The starting design, a 91-residue minibinder, was modelled with its second and third helices against phosphoribosylpyrophosphate synthetase from Pontibacter. All structures and binding changes described here came from computational prediction, not measurement.

Target sequence: MPQYTTFSEAIRDMRERGFTRTFTIQQQELFCPDTGSSLPPERLTLVEHHRVQAPDTLEGEREVYGFRTDDNVLGLMTSTYAAYDPAGFAAVFERCRKGRS

Starting binder: MSKDEVEEILKEFRKIVNSVFEKAGDKKMQDRFNRMIDITEKEKDSLYLFDYMDSVLNVIVQQDKLMKKHSDKYGDPEAERELERMMRRLV

Predicted complex (target, then binder):
């Protein structure tokens, strides 16, 4: 798993590596606004998790999550989206599969 | 979200940034966020847009000890409402 220093570095590189979807949380599932569809956590694998510097934020740090679906679609979610629905994210994170890295 | 929708939201976001920081008299902060908007416009990735809107919102409103409090310098209730509306479109 690559190691990143900054938020923009992580997003840019992960998009280039095929993480082209954006994922959010709706009703304790992963939601893809691009397609309007949801996936239950059991059909997801967390394949990458990065903690990166974000000097433009009050926290100074962001987290980037890389998910893969059963049908090998790759997408990103950030700690900003996770914080938008913390209980829903916790449910997804606890129930999703964990990959290597 | 289409690239046209991202561009439309970016135009509104830029207006909000300029309004908030011109009123506050903070050109350095205004220039900083406009550079981020410029990058987002070139990348056309709504992921950056949501994150940068959250950043401006956190400058306008401080959330501390279970309380929301507008910044003395940057507080703007209308900008807060507009950013929150735009962010809801991105989730």
């Amino acid at each position: 798993m690559p190691q990143y220093t900054t938020f923009s570095e992580a997003i840019r590189d992960m998009r280039e590596r095929g993480f082209t979807r954006t994922f959010t949380i709706q009703q304790q599932e992963l939601f893809c606004p691009d397609t309007g569809s949801s996936l239950p956590p059991e059909r997801l694998t967390l394949v990458e998790h990065h903690r990166v510097q974000a000097p433009d934020t009050l926290e100074g740090e962001r987290e980037v999550y890389g998910f893969r679906t059963d049908d090998n679609v790759l997408g990103l979610m950030t700690s900003t989206y996770a914080a938008y629905d913390p209980a829903g994210f916790a449910a997804v994170f606890e129930r999703c599969r964990k990959g290597r890295s | 979200m289409s690239k046209d929708e991202v561009e439309e939201i970016l135009k509104e976001f830029r207006k909000i940034v300029n309004s908030v920081f011109e009123k506050a008299g903070d050109k350095k902060m205004q220039d900083r966020f406009n550079r981020m908007i410029d990058i987002t416009e070139k990348e056309k990735d709504s992921l950056y847009l949501f994150d940068y809107m959250d950043s401006v919102l956190n400058v306008i409103v401080q959330q501390d000890k279970l309380m929301k409090k507008h910044s003395d310098k940057y507080g703007d209730p209308e900008a807060e409402r507009e950013l929150e509306r735009m962010m809801r479109r991105l989730v």

On the binder's third helix, Leu47, Tyr48 and Phe50 covered a largely hydrophobic surface, while Asp51 and Asp54 paired with target Arg62. Binder Arg32, Glu43 and Asp45 formed salt bridges with target Asp56, Arg12 and Arg15, respectively. Each variant was compared with the reference, the best design so far, initially this one.

## Variant 1: p.Leu47Asn and p.Phe50Leu

According to the structural model, this pair greatly decreased binding. Leu47 had packed against target Ile11, Leu76, Thr78 and Tyr81, and Phe50 against Thr80, Tyr81 and Tyr84. The variant could not be placed reliably. A polar amide suits such greasy surroundings poorly, although neither substitution was isolated.

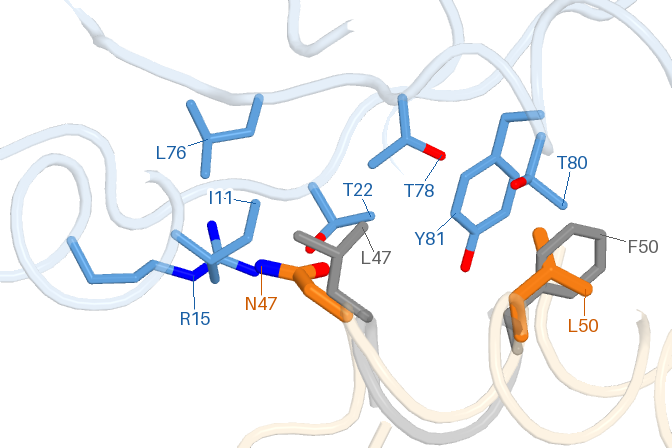
Substitutions p.Leu47Asn and p.Phe50Leu, overlaid on the earlier pose near target Ile11, Leu76 and Tyr81, with old side chains gray, new ones orange and target residues blue. These views use one predicted model apiece and draw its polar contacts as dashes; the discussion ignores those that don't recur across predictions.

## Variant 2: p.Met36Ile

This substitution weakened predicted binding. Met36, on the second helix, had rested against target Asp56; with isoleucine, the binder's position became uncertain. A shorter, branched side chain may follow that target loop less easily than flexible methionine.

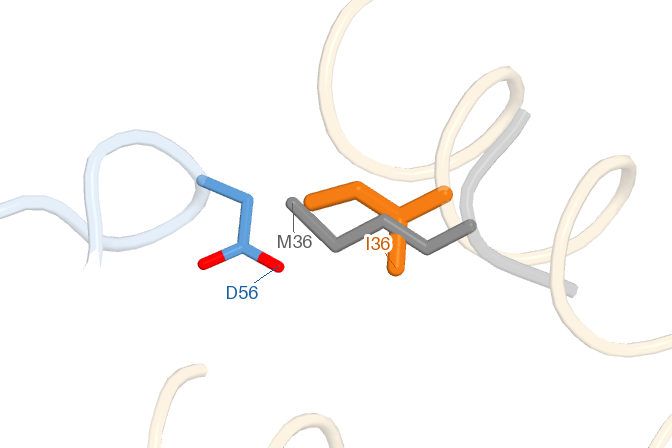
Substitution p.Met36Ile beside target Asp56.

## Variant 3: p.Ile39Arg

Given p.Ile39Arg, the variant was expected to fall far short of the reference. Ile39, also on the second helix, had no persistent target contact, and no dependable complex emerged with arginine, so contacts left the loss unexplained.

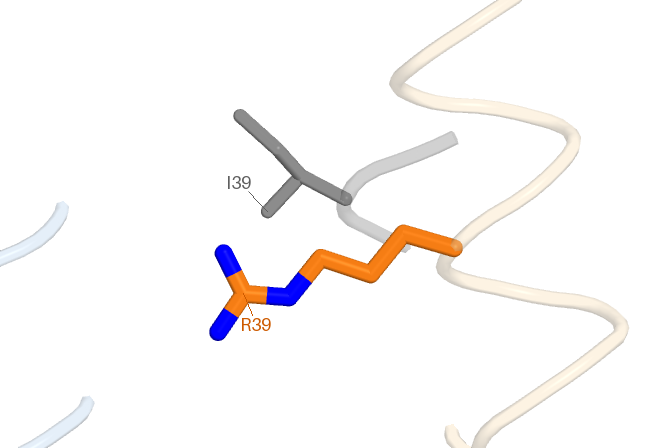
Substitution p.Ile39Arg, with no target residue near enough to draw.

## Variant 4: p.Met36Ile and p.Asp45Leu

With these substitutions, the modelled association seemed to deteriorate sharply, leaving no trustworthy pose. Leucine could not keep the salt bridge from the binder's loop residue Asp45 to target Arg15. That plausibly added to the cost of p.Met36Ile, which had fared less badly alone.

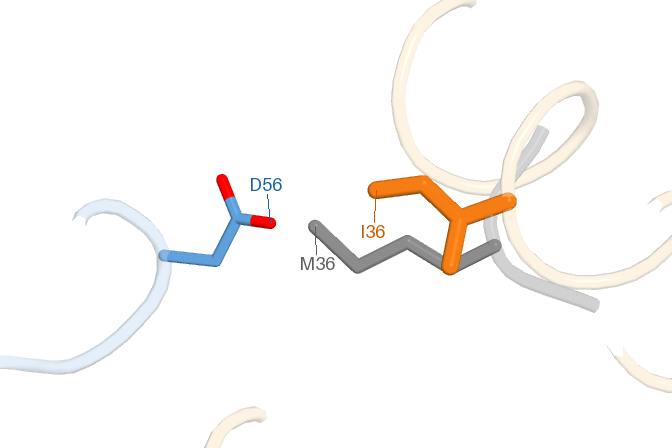
Substitution p.Met36Ile, overlaid on the earlier pose beside target Asp56.

## Variant 5: p.Arg32Ala and p.Glu43Asp

The model indicated that this pair decreased binding greatly. Arg32 had hydrogen-bonded to the backbone of target Pro55 and paired with Asp56, neither of which alanine's methyl group can do. Aspartate shortened the side chain facing target Arg12. The complex was too uncertain to reveal new contacts.

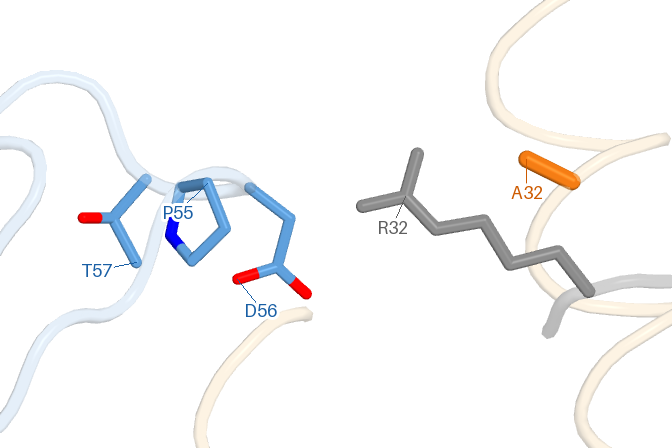
Substitution p.Arg32Ala near target Pro55, Asp56 and Thr57.

## Variant 6: p.Phe50Pro and p.Asp54Met

Together these were predicted to weaken binding severely, and the binder found no settled position. Proline removed the ring lying against target Tyr81 and Tyr84 and may have distorted the third helix. Methionine removed a charge facing target Arg62. Their effects could not be separated.

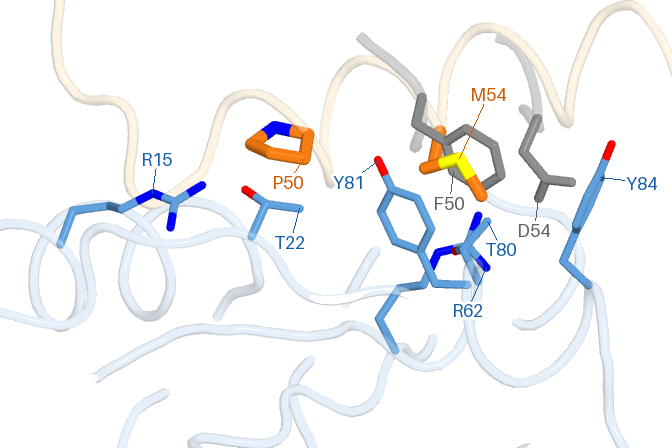
Substitutions p.Phe50Pro and p.Asp54Met, overlaid on the earlier pose near target Arg62, Thr80, Tyr81 and Tyr84.

## Variant 7: p.Phe50Tyr

Given tyrosine here, binding was expected to be much poorer than the reference's. A single added hydroxyl left the placement unreliable. The site against target Thr80, Tyr81 and Tyr84 perhaps had little room for extra length or polarity.

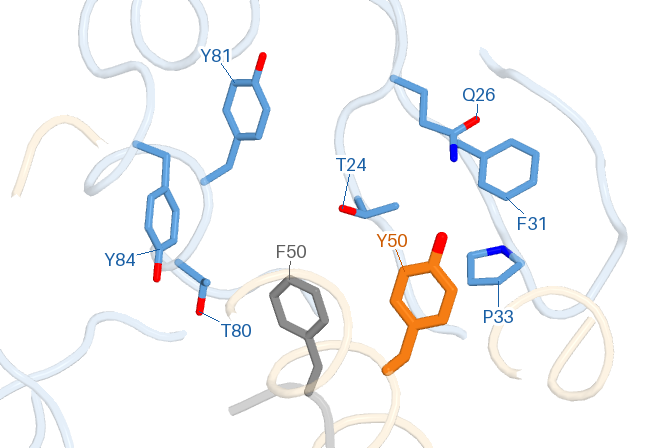
Substitution p.Phe50Tyr near target Phe31, Tyr81 and Tyr84.

## Variant 8: p.Glu43Asp

With p.Glu43Asp alone, the predicted association seemed to worsen greatly, and no clear binding mode remained. Aspartate kept the charge but was one methylene shorter, suggesting that the bridge to target Arg12 depended on reach. This loss could have sufficed to explain variant 5.

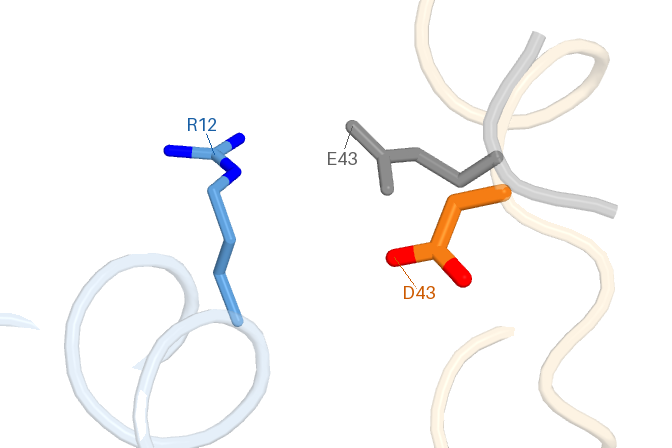
Substitution p.Glu43Asp, overlaid on the earlier pose beside target Arg12.

## Variant 9: p.Ser46Thr

According to the model, p.Ser46Thr decreased binding. Ser46, at the start of the third helix, had only grazed target Tyr81, and the variant's placement was doubtful. These contacts offered little explanation, though threonine's branching may have been awkward there.

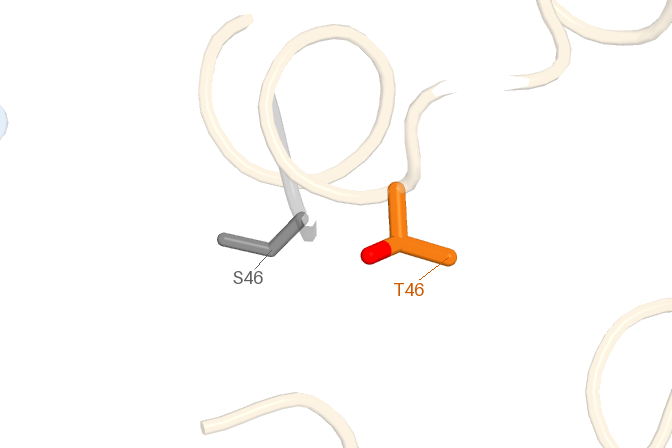
Substitution p.Ser46Thr, with no target residue within drawing range.

## Variant 10: p.Tyr48Gln and p.Arg88Trp

This combination weakened computed binding and gave no convincing complex. Tyr48 had covered target Ser8 and Ile11, whereas Arg88, on the fourth helix, had merely brushed Tyr84. Lost aromatic packing was one plausible cause, and tryptophan's bulk another.

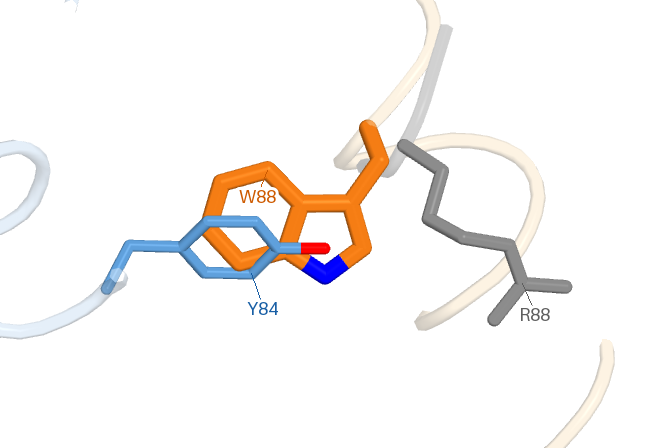
Substitution p.Arg88Trp, overlaid on the earlier pose near target Tyr84.

## Variant 11: p.Glu8Lys and p.Asp54Gln

Given this pair, the variant was expected to surpass the starting design, and it became the reference. Binder position 8, on the first helix, made no lasting target contact with either residue. Gln54 gave up the salt bridge to target Arg62 but still packed against Thr80, and the backbone of binder Ser46 gained a hydrogen bond to target Tyr81. The bridge thus appeared dispensable, although neither substitution could be credited alone.

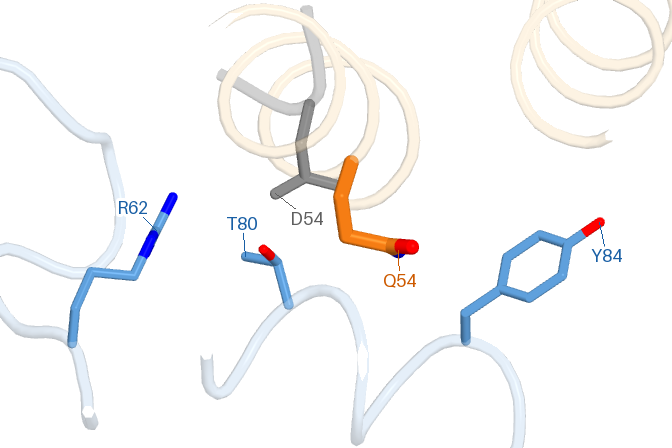
Substitution p.Asp54Gln near target Arg62, Thr80 and Tyr84.

## Variant 12: p.Phe50Ile

With p.Phe50Ile, the modelled association seemed to improve greatly, and the substitution was carried forward. The binder shifted: where phenylalanine had met target Thr80, Tyr81 and Tyr84, isoleucine lay against Thr24 and Pro33. Binder Ser46 traded its backbone bond to Tyr81 for a hydrogen bond to Thr22, Leu47 reached Met77, and Glu43 recovered its bridge to Arg12, although some other contacts were lost.

A compact, branched hydrophobe probably let the helix settle against the target's strands. Leucine had been tried only alongside p.Leu47Asn, so that result did not rule out aliphatic residues here.

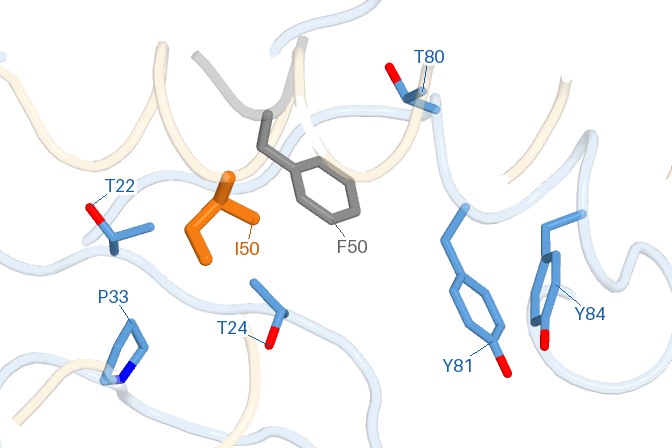
Substitution p.Phe50Ile among target Thr22, Thr24, Pro33, Thr80, Tyr81 and Tyr84.

## Variant 13: p.Met36Ile and p.Val91Gln

In the structural model, this pair decreased binding. Met36 had by then touched target Asp56 and Thr57, but isoleucine kept only Asp56, consistent with shorter reach. Terminal Gln91 met target Gly36, where valine no longer had a regular partner, while binder Leu47 lost Met77. Neither substitution was kept.

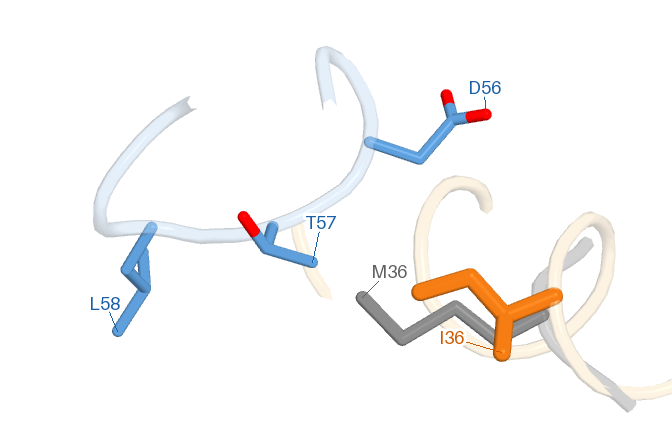
Substitution p.Met36Ile near target Asp56, Thr57 and Leu58.

## Variant 14: p.Gln54Asn

This shortening greatly weakened predicted binding. Gln54 had packed against target Thr80 and Tyr81; asparagine hydrogen-bonded to Thr80 but lost Tyr81. Despite some added packing elsewhere, binder Leu47 lost Met77, Asn58 its bond to the Thr80 backbone, and Val61 its contact with Tyr84. The shorter amide may have pulled the helix out of position, costing more than its new hydrogen bond supplied.

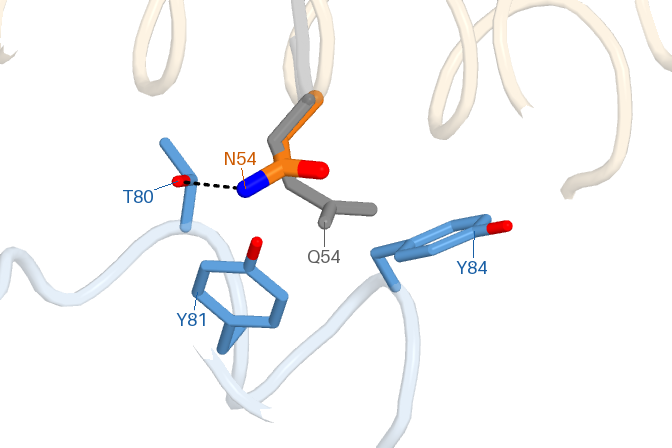
Substitution p.Gln54Asn near target Thr80, Tyr81 and Tyr84.

## Variant 15: p.Lys65Phe and p.Arg88Tyr

Given these substitutions, the variant was expected to outperform the reference, and it took that place. Arg88 had rested on target Gln26; tyrosine kept this contact, added packing against Phe31 and hydrogen-bonded to the Ile25 backbone. In a binder loop, Phe65 just reached target Pro86, where lysine had lacked a stable contact. Binder Arg32 and Arg35 lost contacts with Asp56. Tyrosine's ring and hydroxyl offered the likelier explanation, but were not tested separately from Phe65.

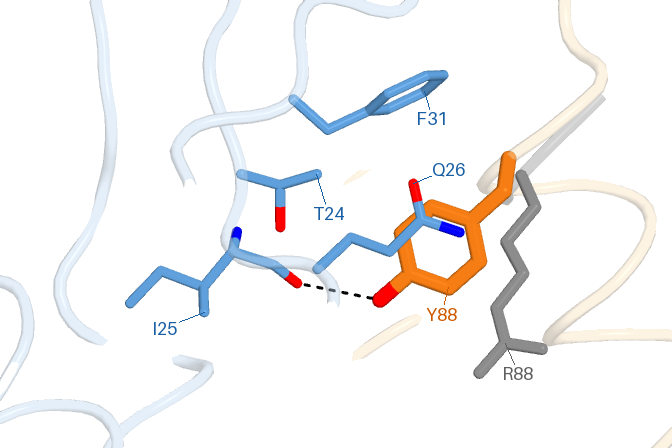
Substitution p.Arg88Tyr near target Ile25, Gln26 and Phe31.

## Variant 16: p.Tyr48Trp and p.Ile50Gln

With this pair, the computed association seemed to deteriorate badly, and the pose became unreliable. Tryptophan may have crowded target Phe7, Ser8 and Ile11, where Tyr48 had fitted. Glutamine put a polar amide where Ile50 had packed against Thr22, Thr24 and Pro33. Either could have been responsible.

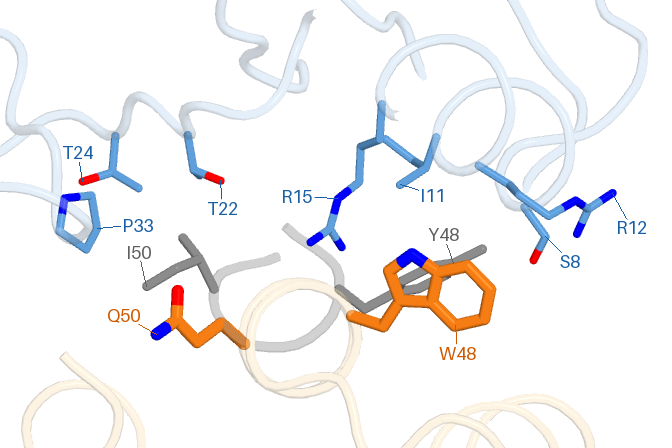
Substitutions p.Tyr48Trp and p.Ile50Gln near target Ser8, Ile11, Thr22, Thr24 and Pro33.

## The resulting design and the target's preferences

Variant 15 was the best overall, predicted to bind far better than the start, with a confidently modelled interface. It carried p.Glu8Lys, p.Phe50Ile, p.Asp54Gln, p.Lys65Phe and p.Arg88Tyr.

Final binder: MSKDEVEKILKEFRKIVNSVFEKAGDKKMQDRFNRMIDITEKEKDSLYLIDYMQSVLNVIVQQDFLMKKHSDKYGDPEAERELERMMYRLV

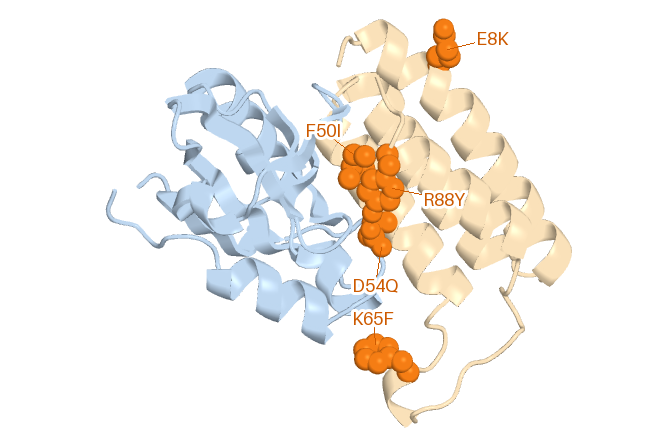
The final complex, with the target pale blue, the binder pale orange and side chains differing from the start as orange spheres.

The predictions favored a hydrophobic center on the binder's third helix: Leu47 against target Ile11, Leu76 and Met77, Tyr48 against Phe7 and Ile11, and compact Ile50 against Thr22, Thr24 and Pro33. Around it, acidic Glu43, Asp45 and Asp51 met target Arg12, Arg15 and Arg62, small Ser46 bonded to Thr22, and the long, neutral Gln54 spanned Thr80 and Tyr81. At the edges, flexible Met36 suited the Asp56 loop, and aromatic Tyr88 appeared to suit Ile25, Gln26 and Phe31.

The predictions argued against shortening Glu43 or Gln54, branching at binder positions 36 or 46, arginine at 39 and tyrosine at 50. On the weaker evidence of paired substitutions, they also disfavored polar amides in the hydrophobic center, proline at 50, tryptophan at 48 and removal of the charge at 45.